Student: The target is a flavin reductase family protein from Streptomycetaceae: MHHHDSAFPHGTGSSLVSDALFRQAMASVATPVSVVTTTEGDTPYGSTVSAFASLSINPPMALIALDENSSLLAALRRTHRFALNVLSAGQNSLAGVFARKGPNKFAGINWHQEAGLPRLAGVSIWLACTVDHFLPGGDHTIAAGLVTDAHVSEESAPLTYHRHQFGTHVPTDAPYGPAG
The starting minibinder is: NKKSPEKLKELIVKLIQSDSAEIKKILKEIAEQLYKILDDDDGDDDDDDDDEDVSEIIEIIADFLEYDDDDPFAVDIIIGLLQQLLKKRIKKNQ

Predicted complex (target, then binder):
Amino acid sequence: MHHHDSAFPHGTGSSLVSDALFRQAMASVATPVSVVTTTEGDTPYGSTVSAFASLSINPPMALIALDENSSLLAALRRTHRFALNVLSAGQNSLAGVFARKGPNKFAGINWHQEAGLPRLAGVSIWLACTVDHFLPGGDHTIAAGLVTDAHVSEESAPLTYHRHQFGTHVPTDAPYGPAG
Amino acid sequence: NKKSPEKLKELIVKLIQSDSAEIKKILKEIAEQLYKILDDDDGDDDDDDDDEDVSEIIEIIADFLEYDDDDPFAVDIIIGLLQQLLKKRIKKNQ
């Protein structure tokens, strides 16, 4: 007599990876840390985001992915504008502030409006975008944006997350010089 | 006490290795350890930055728990900040 109430929830025989293995795999990517911002009237919104990429050159486009339940996404669906704030090395605390969910993330933060969007002080890159369209992606929504403005710091190094630590980019082509 | 960083480090390893169902339980344990660190800072006049770092992490965890958040990147940010805190405190104890 078989009890067929088997509960083999994960991994074994599954067509999808476990969420623990998936989290570990994504943490092993060297990922730039950014904050996506928008504003609705006088109310700024922002969240720390890892899911962004260059999408197109002609026209210039970038994409982001936001949790479908986030207040940032809800605001973005009304504003159709967002800024991408790629954080600089040393802005680890700022990544923490915008990883919070509650209200008042911007209290005590050095930022200003530029092109009608929040720009965080000291960031490595700031992109201003107009949403072209939204696409579903599991528990997230993808926003594809036309890039209308950009600022790139000449001196700051990017903040990255890799293997459970904050870091920055180090070039691999070190000169071999005469001491080498 | 050198033993306090060991407990926190164990909890960080558990957080890294756990499935999503265990994350909030482990974060509660981490917050308890962070509160103990704040309670043990009884004479630190020049190290208020350490206490501020600890308080910031507690606030992030508290929001995560209050808003029933399951964002995996938020957990990664918490881990990154905790690792940074541990490195800073280990150097101080040497």
What does the site look like?

Tutor: On the target, V33, T48, V49, A95, G96, A99, Y161 and F166 form a largely nonpolar surface, with R23, R100, K101 and polar residues around it. The binder's fourth helix lays F73 and I77 there, while its third helix and an acidic loop meet target R100 and K101. Every structure and outcome here comes from a model, so it is plausible but unmeasured.

Student: Should the binder with S18Y, Y67L and D76I be considered a gain-of-binding variant?

Tutor: No, it is predicted to lose a lot of binding. Y18 keeps the backbone hydrogen bond to target R23, but L67 no longer reaches target G102, and I76 cannot make aspartate's side-chain hydrogen bond to target Y161. Either loss could matter. The start remains the incumbent, our best design so far.

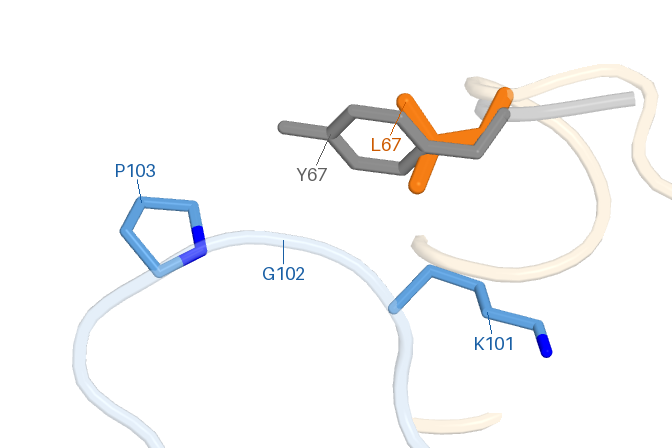
Y67L beside target K101, G102 and P103, with the old side chain gray, the new one orange and target residues blue. The close-ups each come from a single predicted structure, whose polar contacts are dashed; the discussion ignores those that don't recur across predictions.

Student: Do A74L and I79L weaken or strengthen the grip?

Tutor: They weaken it, in the model. Both lie in the fourth helix: L74 makes fuller contact with target A99, and L79 still touches target H164. Elsewhere, binder E56 loses its hydrogen bond to target S93, so the added bulk may shift the fit.

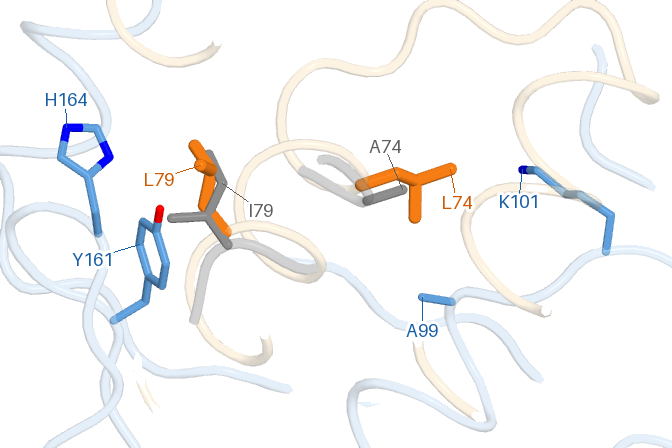
I79L and A74L with target A99, K101, Y161 and H164.

Student: Is binding better after I16S, S18Q and I60Q?

Tutor: No, it is predicted to be much worse. S16 still meets target H164, but Q18 loses the backbone hydrogen bond to target R23. Q60 adds one to the backbone of target G96, while binder D63 loses its salt bridge to target R100. A polar group may be a poor trade for isoleucine's greasy surface.

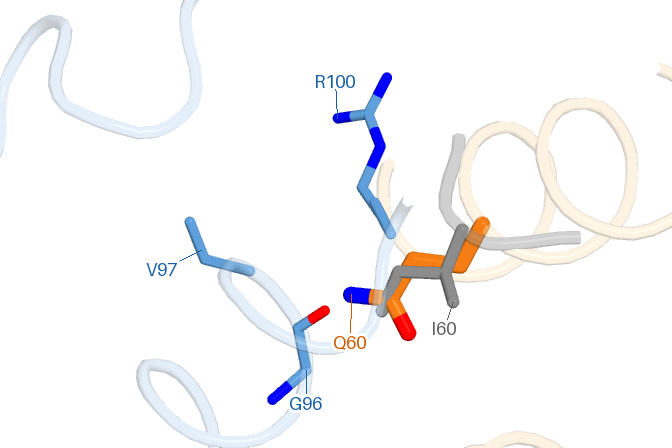
I60Q near target G96, V97 and R100.

Student: Would D76L with I77H be a step backward?

Tutor: Yes, predicted binding worsens sharply, and the binder cannot be placed reliably, so the new contacts are unknown. In the incumbent, D76 hydrogen-bonds to target Y161 and I77 nestles among target T48, A95, A99 and F166. Swapping polar for nonpolar at one and the reverse at the other plausibly mismatches both.

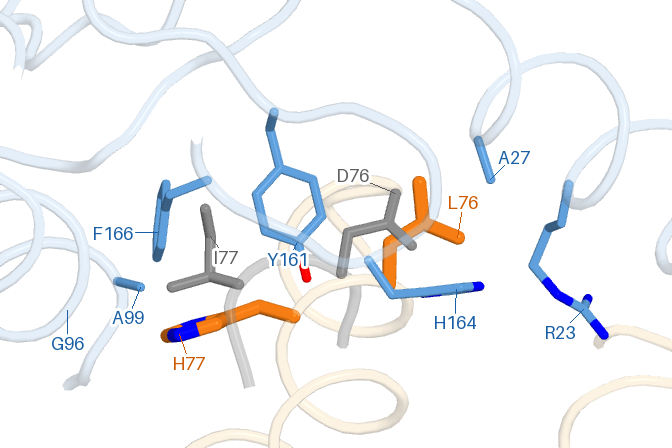
I77H and D76L amid target R23, A99, Y161, H164 and F166.

Student: Do D69E, D76V and Q84F make a gain-of-binding variant?

Tutor: No, the expected loss is large. In the loop, E69 gives up the salt bridge to target K101 and sits near the like-charged target D67. V76 loses hydrogen bonding to target Y161, and F84 only grazes target N92, where glutamine had a hydrogen bond. The blame cannot be divided.

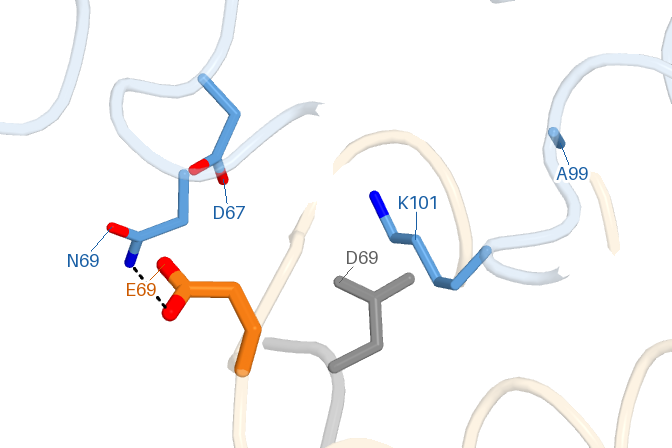
D69E with target D67, N69, A99 and K101.

Student: What do D69Y, D76T and Q84V do to the grip?

Tutor: The prediction is a weaker grip. Y69 trades the salt bridge to target K101 for a hydrogen bond to the backbone of target A99. T76 keeps the backbone bond to target Y161 but not the side-chain one, and V84 cannot hydrogen-bond to target N92. The new bond apparently fails to cover these losses.

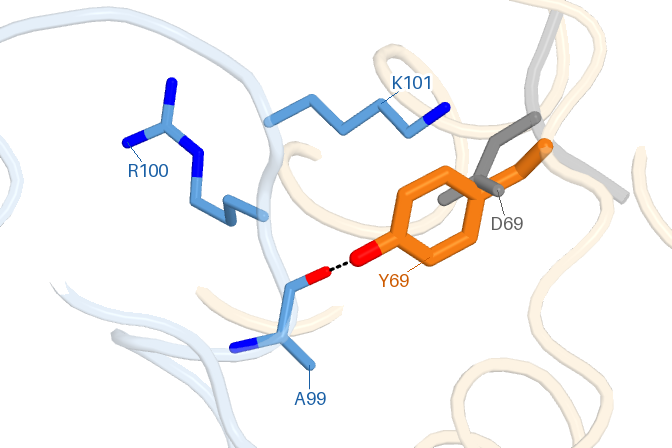
D69Y beside target A99, R100 and K101.

Student: Is binding better after I23V and I60H, or not?

Tutor: It is computed to be worse. Binder position 23, in the second helix, only brushes target R23 either way. H60 hydrogen-bonds to the backbone of target G96, as glutamine does, but binder E56 loses its bond to target S93 and binder D63 rests less on target R100. A more polar residue here may unsettle its neighbors.

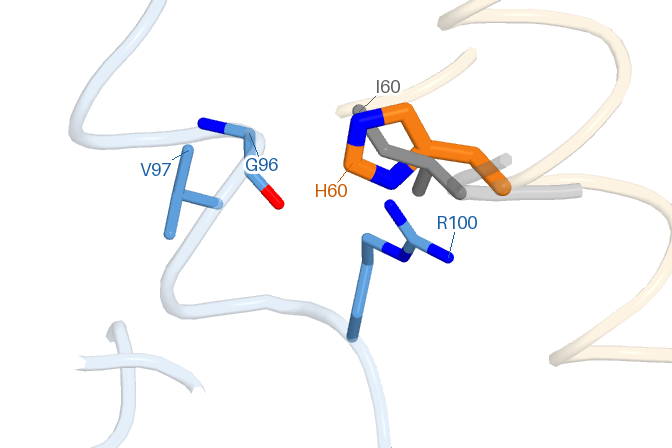
I60H near target G96, V97 and R100.

Student: Would D63E with Y67W set the binder back?

Tutor: No, the prediction is more like standing still, so the incumbent stays. E63 touches target R100 without the former salt bridge, and W67 covers target K101 and G102 as tyrosine does. That bridge may be dispensable, or the larger ring may compensate.

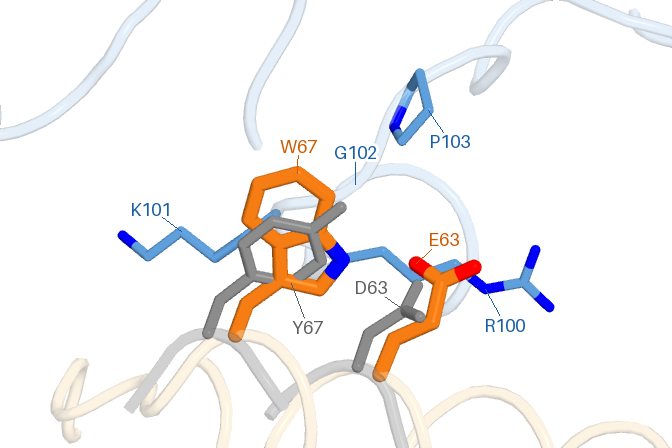
Y67W and D63E along target R100, K101, G102 and P103.

Student: Should G80A with Q84D count as a gain of binding?

Tutor: Yes, it gains predicted binding and becomes the incumbent. Glycine hardly reaches the target, whereas alanine's methyl sits against target Y161, Q165 and F166. Alanine also generally stabilizes helices. D84 keeps the hydrogen bond to target N92, and binder F73 now meets target Y161 too. Filling a small gap is a likely explanation, though neither change is tested alone.

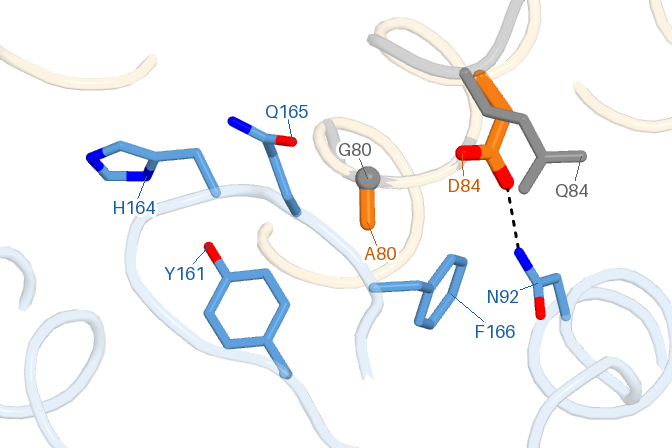
G80A and Q84D with target N92, Y161, H164, Q165 and F166.

Student: Do D19E, A80V and L81N loosen or tighten that grip?

Tutor: They loosen it greatly, by prediction. Binder E19 forms new hydrogen bonds but lies near the like-charged target D19. V80 additionally reaches target H164, while N81 loses leucine's contact with target F166. Binder D84 and K87 lose their bonds to target N92 and Q165, suggesting that crowding or lost nonpolar contact displaces this stretch of helix.

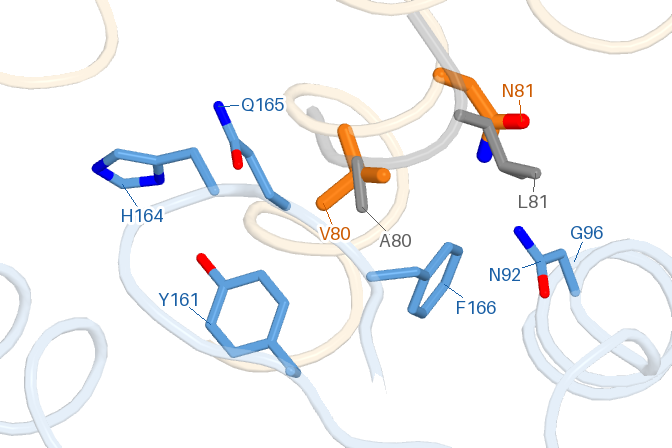
A80V and L81N near target N92, Y161, H164, Q165 and F166.

Student: Is binding better after I60L, Q83N and N93L?

Tutor: Better, yes, in the model, and this is the new incumbent. L60 keeps target G96 and R100 and adds A99, though binder D63 loses its salt bridge. N83 hydrogen-bonds to the backbone of target H164, a residue glutamine only skims. Binder position 93 stays out of lasting contact. The new contacts at 60 and 83 may both help.

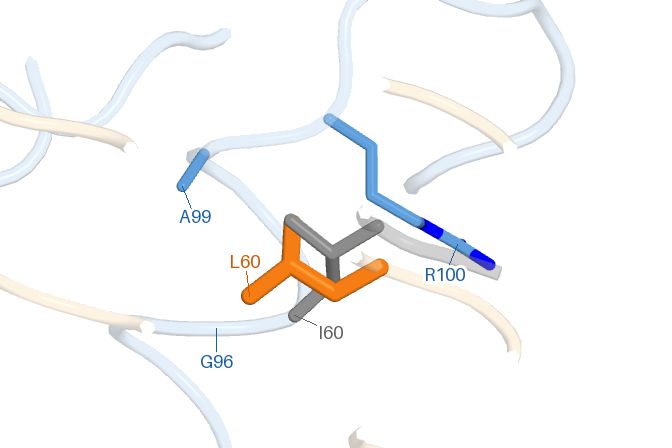
I60L against target G96, A99 and R100.

Student: Would D19E, E32V and E59D be a step backward?

Tutor: No, predicted binding stays about level, and the incumbent holds. Binder E19 approaches the like-charged target D19, and binder position 32 makes no consistent contact either way. The shorter D59 loses the salt bridge to target R100, which suggests that this bridge contributes little.

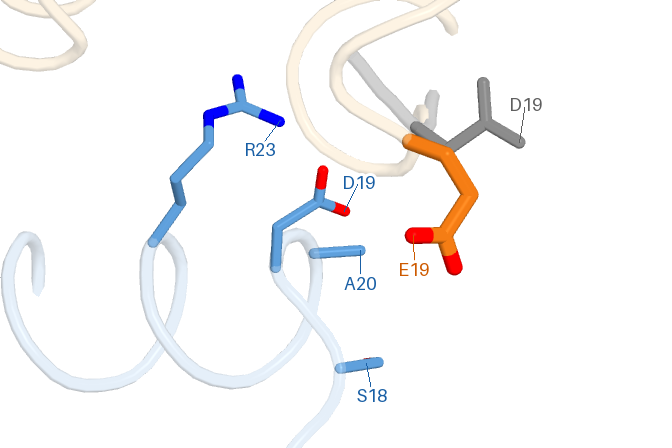
Binder change D19E beside target S18, D19, A20 and R23.

Student: Do D71S, A74F and D76E give a gain of binding?

Tutor: No, a loss is predicted. F74 gains contact with target A99 and K101, and E76 keeps the bond to target Y161 while adding a salt bridge to target R23. However, S71 loses the bridge to target K101, and the third helix loses contacts with target S93 and G102. As with leucine, bulk at 74 may disturb the fit.

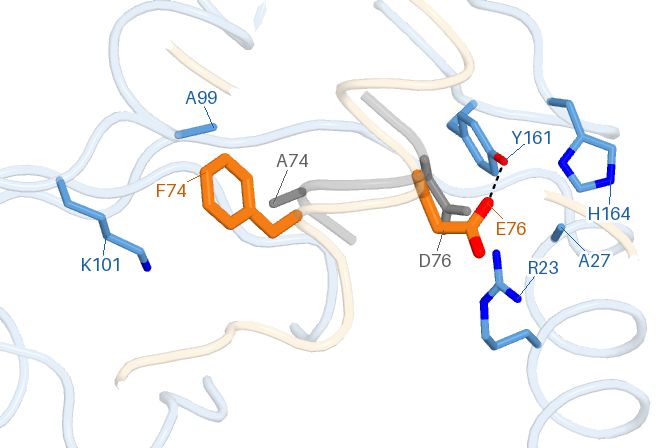
D76E and A74F with target R23, A99, K101 and Y161.

Student: Do L60R, I77A and K87R weaken or strengthen the grip?

Tutor: They are expected to weaken it severely. R60 brings positive charge beside target R100, and A77 is too short to fill isoleucine's place among target T48, A95, A99 and F166. R87 preserves the hydrogen bond to target Q165, so repulsion and an underfilled pocket are the likelier causes.

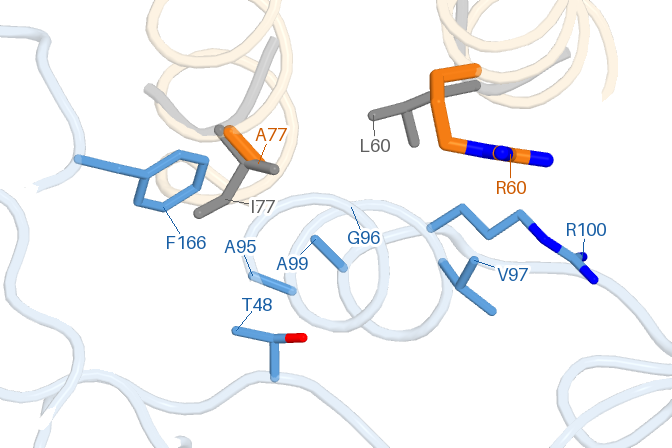
I77A and L60R with target T48, A95, G96, A99, R100 and F166.

Student: Is binding better after D71Q and K87Y, or not?

Tutor: No, it is modelled as worse. Neutral Q71 cannot form the salt bridge to target K101, and Y87 loses lysine's hydrogen bond to target Q165. Either could account for the decline.

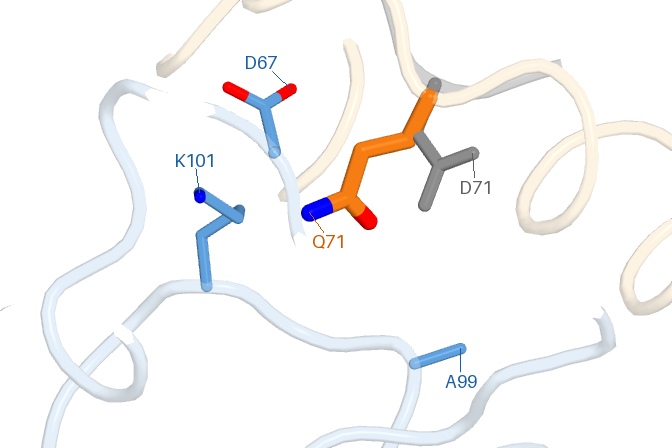
D71Q near target D67, A99 and K101.

Student: Which design is best overall?

Tutor: The incumbent, carrying I60L, G80A, Q83N, Q84D and N93L, which is predicted to bind better than the start: NKKSPEKLKELIVKLIQSDSAEIKKILKEIAEQLYKILDDDDGDDDDDDDDEDVSEIIELIADFLEYDDDDPFAVDIIIALLNDLLKKRIKKLQ

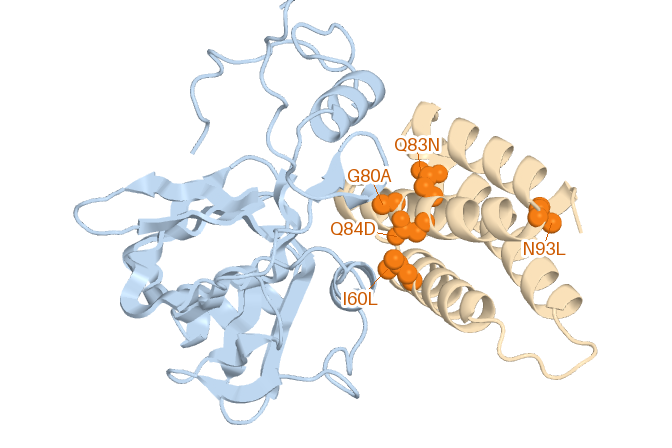
The final complex, with the target pale blue, the binder pale orange and side chains that differ from the start as orange spheres.

Student: What does this target want from a binder?

Tutor: The predictions favor a closely fitted nonpolar core: binder F73, never varied, over target V33, T48 and V49; I77 and L81 against target F166; a small alanine at 80; and leucine at 60 over target G96 and A99. Around it, they favor an aromatic at binder 67, aspartates at 69 and 71 for target K101, and hydrogen bonds from binder D76, N83, D84 and K87 to target Y161, H164, N92 and Q165. Salt bridges to target R100 look more negotiable.

They disfavor polar or positive residues at binder 60, bulk at 74, a small or polar residue at 77, and replacing D76 or the loop aspartates. Since the changes all come in groups, each preference is an inference.